Side-chain swaps in a minibinder for lumazine synthase

The target is bacterial 6,7-dimethyl-8-ribityllumazine synthase.

Target sequence: MKTIEGDLTATTARFAIVAGRFNGFVVESMVTAAVDTLRRHGVDENSITLVRVPGAFELPIAVGKIIDQRNVDAVITLGAVIRGSTPHFEYVASQCASGIAAISRETGVPVSFGVLTTETIEQAIERAGTKMGNKGVDAAMTALEMVSLLRQLE

Starting binder sequence: SKKEKETIEESIAIVKVLIRNLDWRLRNGNFNMIKYAAKYLRGQGFKEINKYLDELEKLLEEYKKAKGDEKKKIMKKMIKVLKKILKVLEKLAQ

Predicted structure:
Amino acid sequence: MKTIEGDLTATTARFAIVAGRFNGFVVESMVTAAVDTLRRHGVDENSITLVRVPGAFELPIAVGKIIDQRNVDAVITLGAVIRGSTPHFEYVASQCASGIAAISRETGVPVSFGVLTTETIEQAIERAGTKMGNKGVDAAMTALEMVSLLRQLE
Amino acid sequence: SKKEKETIEESIAIVKVLIRNLDWRLRNGNFNMIKYAAKYLRGQGFKEINKYLDELEKLLEEYKKAKGDEKKKIMKKMIKVLKKILKVLEKLAQ
Repeated sequence: MKTIEGDLTATTARFAIVAGRFNGFVVESMVTAAVDTLRRHGVDENSITLVRVPGAFELPIAVGKIIDQRNVDAVITLGAVIRGSTPHFEYVASQCASGIAAISRETGVPVSFGVLTTETIEQAIERAGTKMGNKGVDAAMTALEMVSLLRQLE
Repeated sequence: SKKEKETIEESIAIVKVLIRNLDWRLRNGNFNMIKYAAKYLRGQGFKEINKYLDELEKLLEEYKKAKGDEKKKIMKKMIKVLKKILKVLEKLAQ
């Protein structure tokens, strides 16, 4: 049986981080963690592009545009969606995930999904650099692994 | 304004989480998150809390240097300062 698996050695790759401004305390913590993770694995800071959008709903269109420039090997998306008293919470999260998946499939560029969805802002804060970990680290690690994997499948 | 209300609500939530997790953060050396939170709160423009944020940062540095029972005393002082910040923010939210 042959197993093909990515590792964390795609240090010459170029990355884009597309981050929402809404819930900025949470999202900025994730951006910092994602950048730090990439740099600790040897990615040059000059190979990282940060794109800011108003919120998670705008992530897919920005992902599409940054990939069209063909200067990135992977995209890391970061955002936070907090459940309010309305059903729009689930719609925003679903549309964001679906749009990103479609773009990644169409372009062959891996896009990691670092969007927190929580019931309360307190829960999101706890998942952005506390004892519950940091979603930005996870999203960056996924992007590193996927670049390595896809380069093996070329 | 709507933006000001959202900023106050976020700031209140940050302070509440800081209070709840302070012991864990201090015991585990998670000092940078406390500093990040203080810097973020200062950037929100509620000048009424800046002196308390200054006090919080001073107490954090004292905590790092302290030993034994002094650490617990300093932590309790930090909680009191965070509660003062919370009270100010809650008034602004009314």

All structures and outcomes here are computed predictions, not laboratory measurements.

Q: Binder F31, in helix 2, has no lasting contact with the target. Could F31W cost the binder some of its predicted grip?

A: No, the predicted grip tightens, and this design becomes the parent, the best so far and the base for further swaps. W31 makes no lasting contact either. Binder R20 gains a salt bridge to target E122, but nothing at the swapped position explains the improvement.

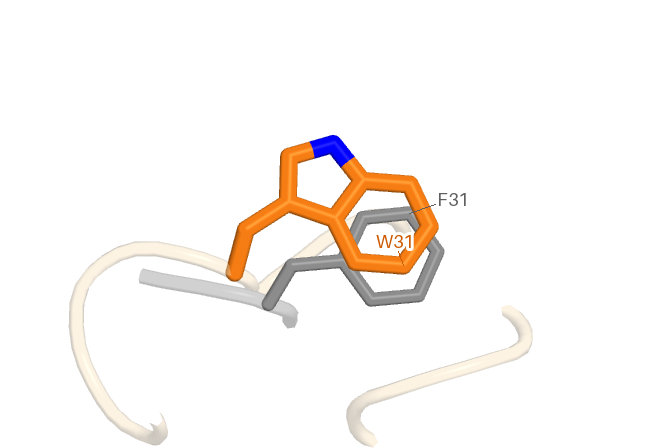
F31W, with no target residue near enough to draw; close-ups show old side chains in gray, new ones in orange and target residues in blue. Only one of the repeated predictions is pictured each time, with dashes for its possible hydrogen bonds; the discussion ignores those that don't recur across predictions.

Q: Binder R25, in helix 1, hydrogen-bonds to the backbone of target G129, while binder M33, in helix 2, grazes target S29, A128 and G129. Is weaker binding predicted with R25L and M33F?

A: No, much better binding is predicted, and both swaps carry forward. L25 only brushes target G129 and T130, but F33 rests against both and against target F25. The aromatic ring probably fills this space better than flexible methionine, though neither swap is tested alone.

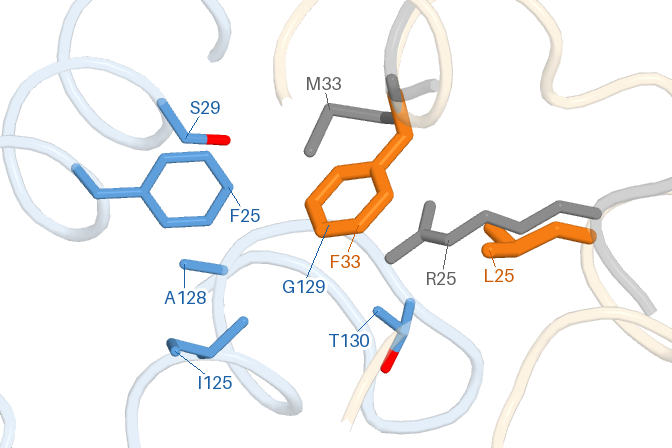
R25L and M33F near target F25, G129 and T130.

Q: Binder V15, in helix 1, makes no consistent target contact. What is the predicted binding consequence of V15A?

A: Predicted binding is essentially unaltered, and the parent stays. A15 also lies off the interface, which may be why trimming this side chain matters little.

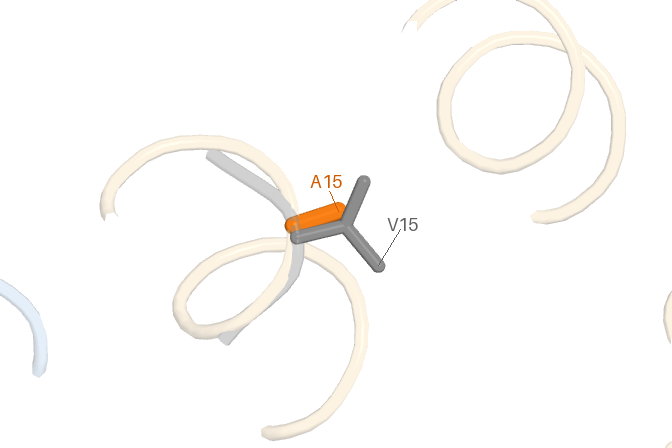
V15A, with no target residue close enough to show.

Q: Binder E10, in helix 1, touches target I121, while binder A38, in helix 2, has no stable target contact. Do E10Y and A38I give better predicted affinity than the parent has?

A: Yes, predicted affinity improves, making this the parent. Y10 hydrogen-bonds to target N23 and lies against N23, F25 and I121, whereas I38 stays off the interface. A ring covering this largely nonpolar patch is the likelier cause, but an indirect effect of A38I remains possible.

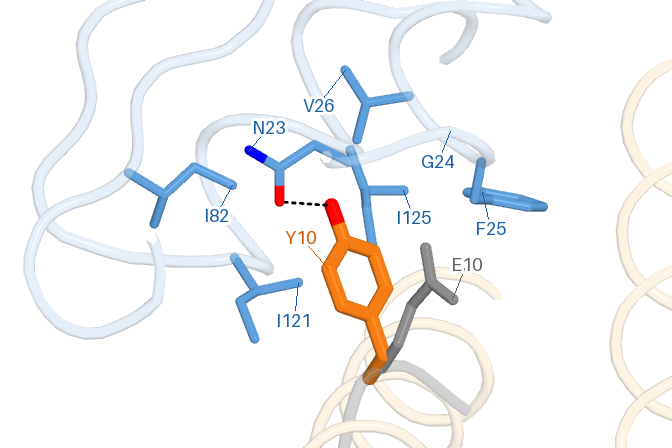
E10Y near target N23, F25 and I121.

Q: Binder K16, in helix 1, leans on target E122, and binder Y40, in helix 2, on target F25. Could K16R with Y40M loosen the modelled grip?

A: Yes, the modelled grip loosens, so neither swap is kept. R16 adds a salt bridge to target E122 and M40 still meets target F25, but binder N21 loses its hydrogen bond to target T130. Giving up the aromatic ring at position 40 may outweigh the added charge pair.

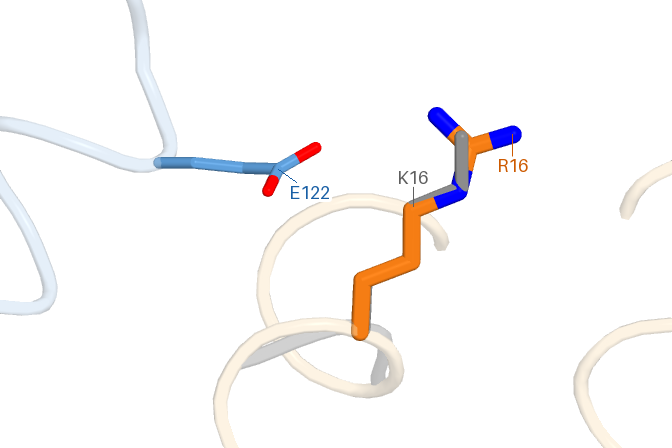
K16R beside target E122.

Q: Binder A13, in helix 1, touches target I121. Binder Y36, in helix 2, lies against target F25 and hydrogen-bonds to its backbone. Would one expect A13R with Y36H to bind less well than the parent?

A: Yes, far weaker binding is expected, and the parent stands. R13 forms a salt bridge with target E122 and H36 keeps the backbone bond, yet binder Y10 loses its hold on target N23. The long arginine may be shifting its neighbors along the helix.

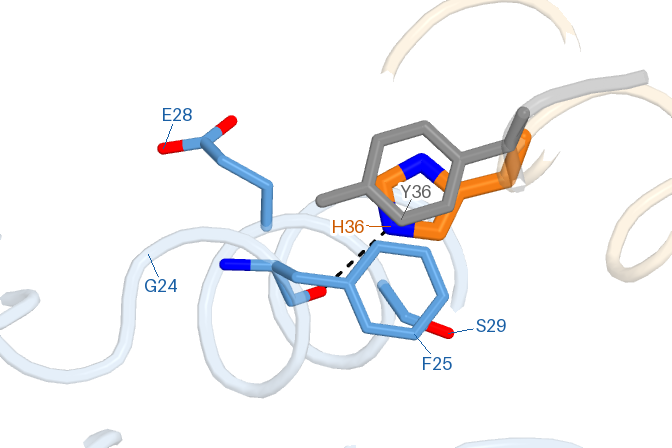
Y36H near target F25, E28 and S29.

Q: In helix 1, binder N21 hydrogen-bonds to target E126 and T130, and both it and binder W24 contact target T130 and K131. How would one summarise the predicted effect of N21L with W24Y?

A: Predicted binding is greatly reduced, and both swaps are dropped. Each new residue retains only target K131. Leucine's side chain cannot hydrogen-bond and tyrosine covers less surface than tryptophan, so either could be responsible.

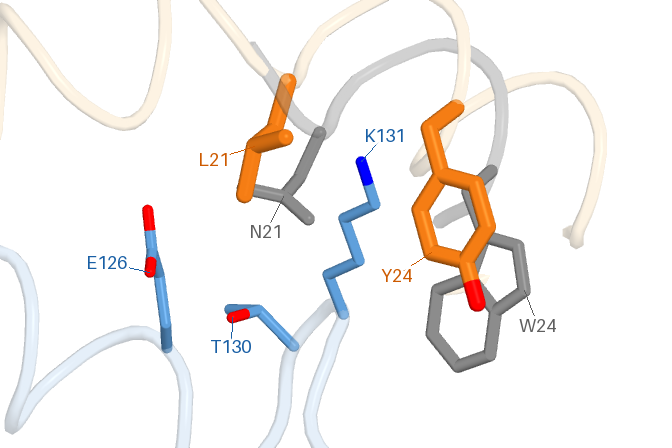
N21L and W24Y with target E126, T130 and K131.

Q: Binder E9 and A13, in helix 1, both meet target I121. Do E9Y and A13H improve computed affinity?

A: No, computed affinity is much poorer, and the parent remains. Both new residues still reach target I121, and H13 adds a hydrogen bond to target E122. These contacts do not explain the loss, though crowding at position 13 is possible.

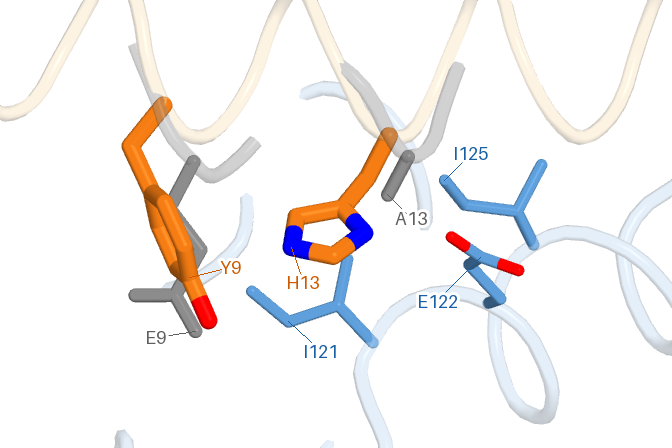
E9Y and A13H near target I121, E122 and I125.

Q: Binder I14, in helix 1, sits against target F25 and I125, and binder E9 against target I121. Could E9Y with I14P cost some predicted grip?

A: Yes, the predicted grip loosens sharply, and the design is set aside. P14 keeps the same partners, but Y9 has no lasting contact and binder Y10 parts from target N23. Proline lacks the backbone hydrogen that a helix relies on, so it plausibly distorts this stretch.

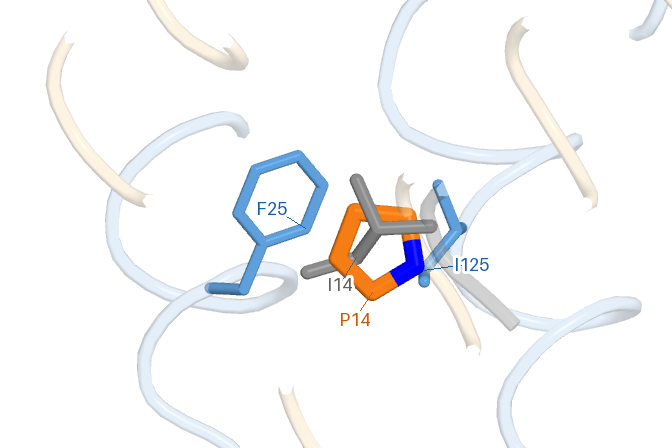
I14P beside target F25 and I125.

Q: Binder W24 covers target T130 and K131, and binder Y36 touches and hydrogen-bonds to target F25. Is W24F with Y36F expected to bind less well than the parent?

A: Yes, much weaker binding is predicted, so the parent is retained. F24 reaches the same residues with a smaller ring, while F36 touches target F25 and E28 without the hydrogen bond. The reduced ring surface, the missing hydroxyl or both may be the cause.

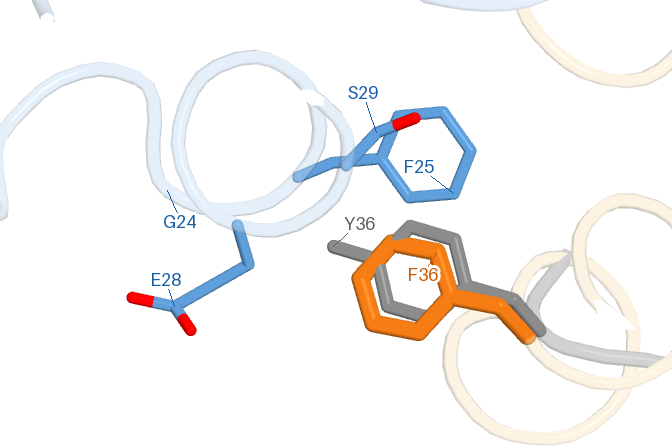
Y36F near target F25, E28 and S29.

Q: Binder I14 contacts target F25 and I125, and binder W24 contacts target T130 and K131. What do I14F and W24Y together mean for modelled binding?

A: Modelled binding falls steeply, and neither swap carries forward. Both rings keep their predecessors' partners, although binder Y10 no longer sits snugly against target N23. The contacts say little about so large a drop, which may reflect a poorer match in shape.

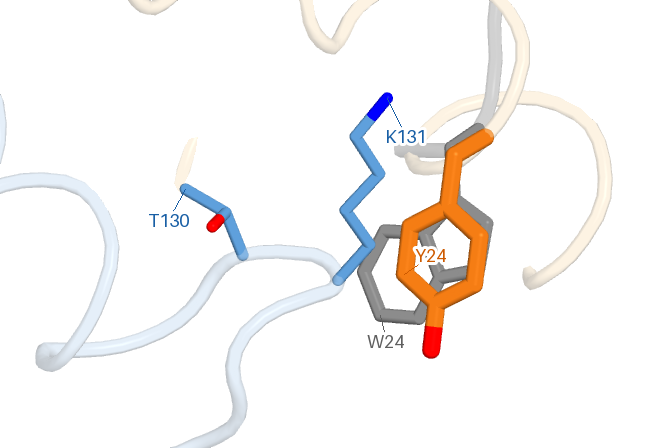
W24Y beside target T130 and K131.

Q: Binder A13 touches target I121, and binder Y36 holds target F25 through close contact and a hydrogen bond. Do A13L and Y36W raise predicted affinity?

A: No, predicted affinity is far poorer, leaving the parent in place. L13 still meets target I121, and W36 meets target F25 and S29 but loses the bond. Binder Y10 again separates from target N23. Extra bulk at either position may unseat the helices.

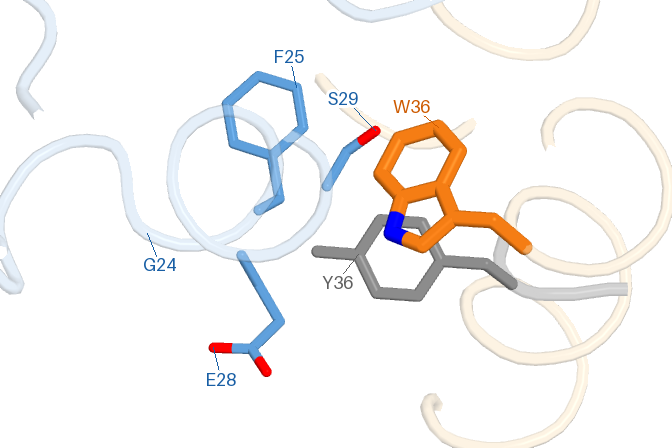
Y36W near target F25, E28 and S29.

Q: Binder V17, in helix 1, nestles among target E122, I125 and E126. Could V17L weaken the computed grip?

A: Yes, the computed grip weakens greatly, so valine stays. L17 touches target I125, E126 and T130 but leaves E122. Binder N21 loses its hydrogen bond and contact with target T130, and binder K16 loses target E122. This lone swap suggests a tight site where a slightly longer side chain displaces its neighbors.

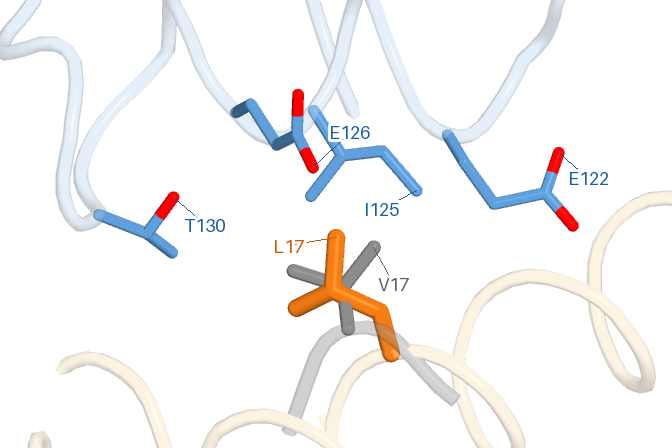
V17L among target E122, I125, E126 and T130.

Q: Binder F33 lies against target F25, G129 and T130, and binder Y36 also engages target F25. Would one expect F33D with Y36D to bind less well?

A: Yes, far weaker binding is expected, and both swaps are discarded. D33 merely grazes target G129, and D36 target F25. Short, charged side chains are probably poor substitutes for rings around a hydrophobic phenylalanine, and nearby target E28 may repel them.

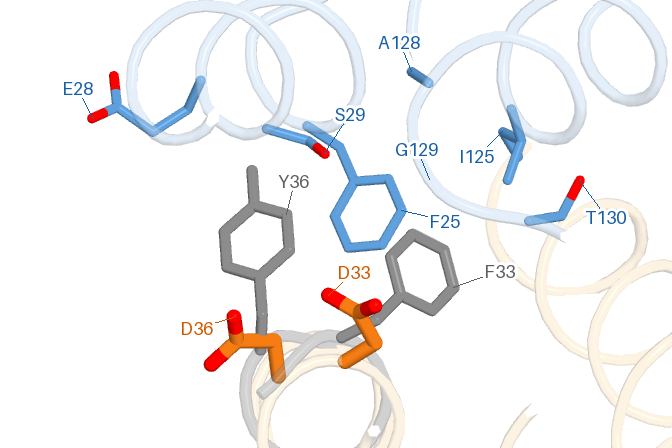
F33D and Y36D near target F25, E28, G129 and T130.

Q: Binder L25 brushes target G129 and T130, while binder Y36 rests on and hydrogen-bonds to target F25. What is the predicted consequence of L25F with Y36N?

A: Predicted binding is about the same, and the parent is kept. The binder's new F25 settles against target T130, while N36 loses the hydrogen bond and scarcely reaches the target's F25. A gain may be offsetting a loss, or binder Y36 may matter less than its contacts suggest.

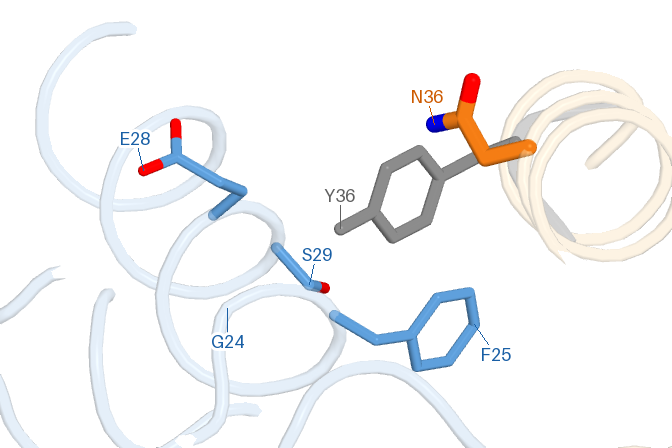
Y36N near target F25, E28 and S29.

Q: Binder Y10 touches target N23, F25 and I121, hydrogen-bonding to N23. Binder N21 hydrogen-bonds to target E126 and T130 and touches K131. Do Y10W and N21H give better predicted affinity?

A: Yes, predicted affinity is better, and this design becomes the parent. W10 gives up the hydrogen bond but keeps its neighbors and extends to target V26, I82 and I125. H21 retains the bond to target E126 and lies against E126, T130 and K131. Broader hydrophobic coverage by tryptophan is a likely reason, though histidine may contribute.

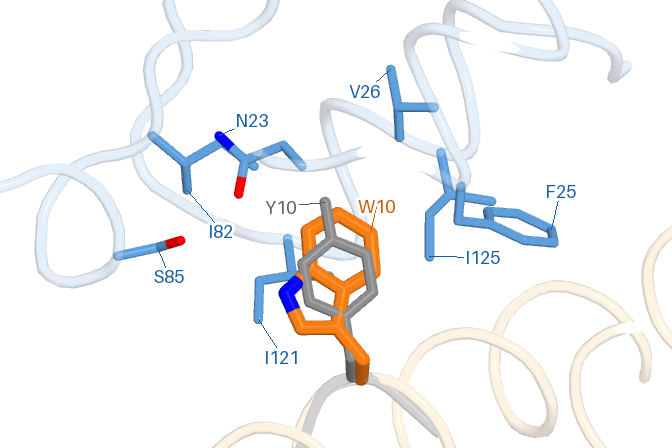
Y10W among target N23, F25, V26, I82, I121 and I125.

Q: Binder W10 spans that hydrophobic patch, and binder H21 meets target E126, T130 and K131. Could W10E and H21N, which restore the starting residues, cost some modelled grip?

A: Yes, the modelled grip loosens, and the parent stands. E10 hydrogen-bonds to the backbone of target F25 and touches I121, but leaves the rest of the patch. N21 keeps the bond to target E126 and loses K131. The polar bond from glutamate apparently does not make up for the lost coverage.

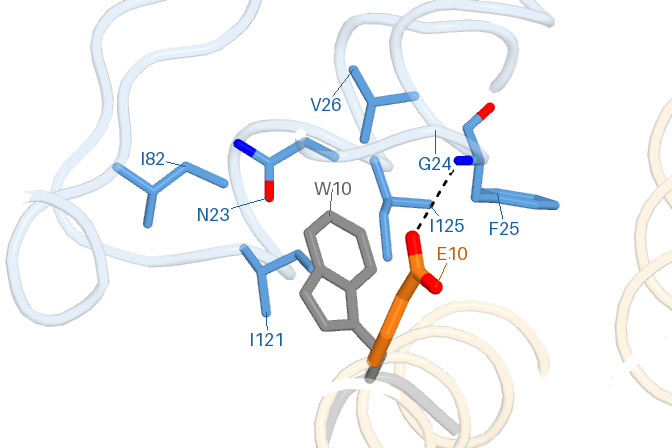
W10E near target F25, V26, I82 and I121.

Q: Binder A37, in helix 2, touches target F25, part of the patch under binder W10. Is weaker binding predicted with W10V and A37L?

A: Yes, much weaker binding is predicted, and neither swap is kept. V10 only just reaches target I121. L37 still touches target F25, but binder F33 loses that contact. Valine is probably too small for the patch, and leucine may crowd the neighboring ring.

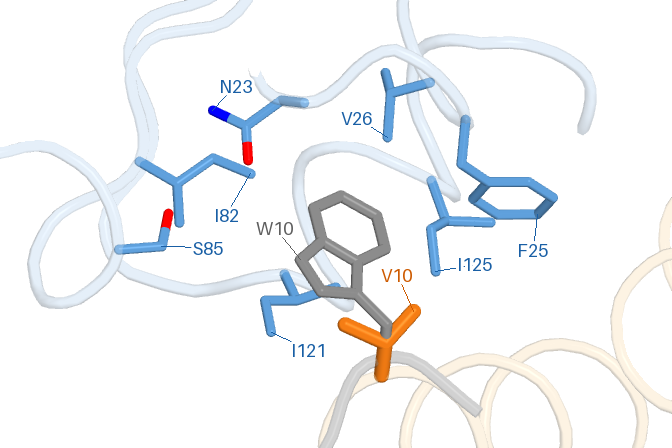
W10V near target F25, V26, I82 and I121.

The best design overall carries E10W (by way of tyrosine), N21H, R25L, F31W, M33F and A38I. It is predicted to bind far better than the starting binder, and its interface is modelled with confidence.

Final binder sequence: SKKEKETIEWSIAIVKVLIRHLDWLLRNGNWNFIKYAIKYLRGQGFKEINKYLDELEKLLEEYKKAKGDEKKKIMKKMIKVLKKILKVLEKLAQ

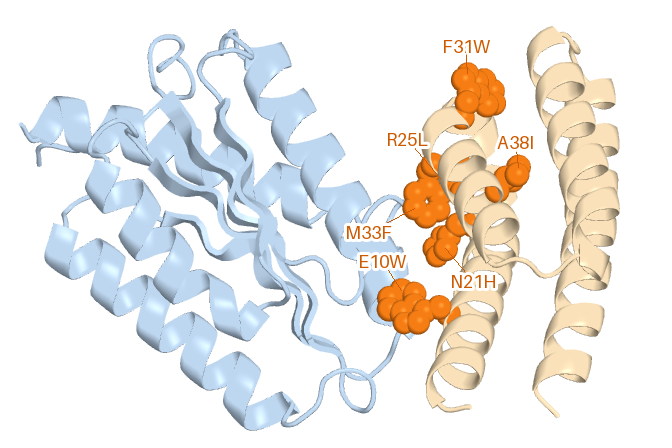
The final complex, with the target in pale blue, the binder in pale orange and side chains that differ from the start as orange spheres.

The predictions favor a binder that surrounds target F25 and its hydrophobic neighbors with nonpolar surface. Binder position 10 does best with a large aromatic, tryptophan, supported by I14 and by the rings of F33 and Y40. Binder Y36 adds a hydrogen bond to the target backbone, although one design replaces it with little predicted change.

Along target residues 121 to 131, the predictions favor a close fit: a small alanine at binder position 13, valine at 17, a hydrogen-bonding side chain such as histidine at 21, and tryptophan at 24. Binder R20 supplies positive charge for target E122 and E126.

The predictions argue against lengthening binder V17 to leucine. On the less certain evidence of paired swaps, they also disfavor bulk at 13 or 37, proline or phenylalanine at 14, small or acidic residues at 10, smaller rings at 24, and aspartates at 33 and 36. An added salt bridge or hydrogen bond does not ensure better predicted binding when the surrounding fit is disturbed.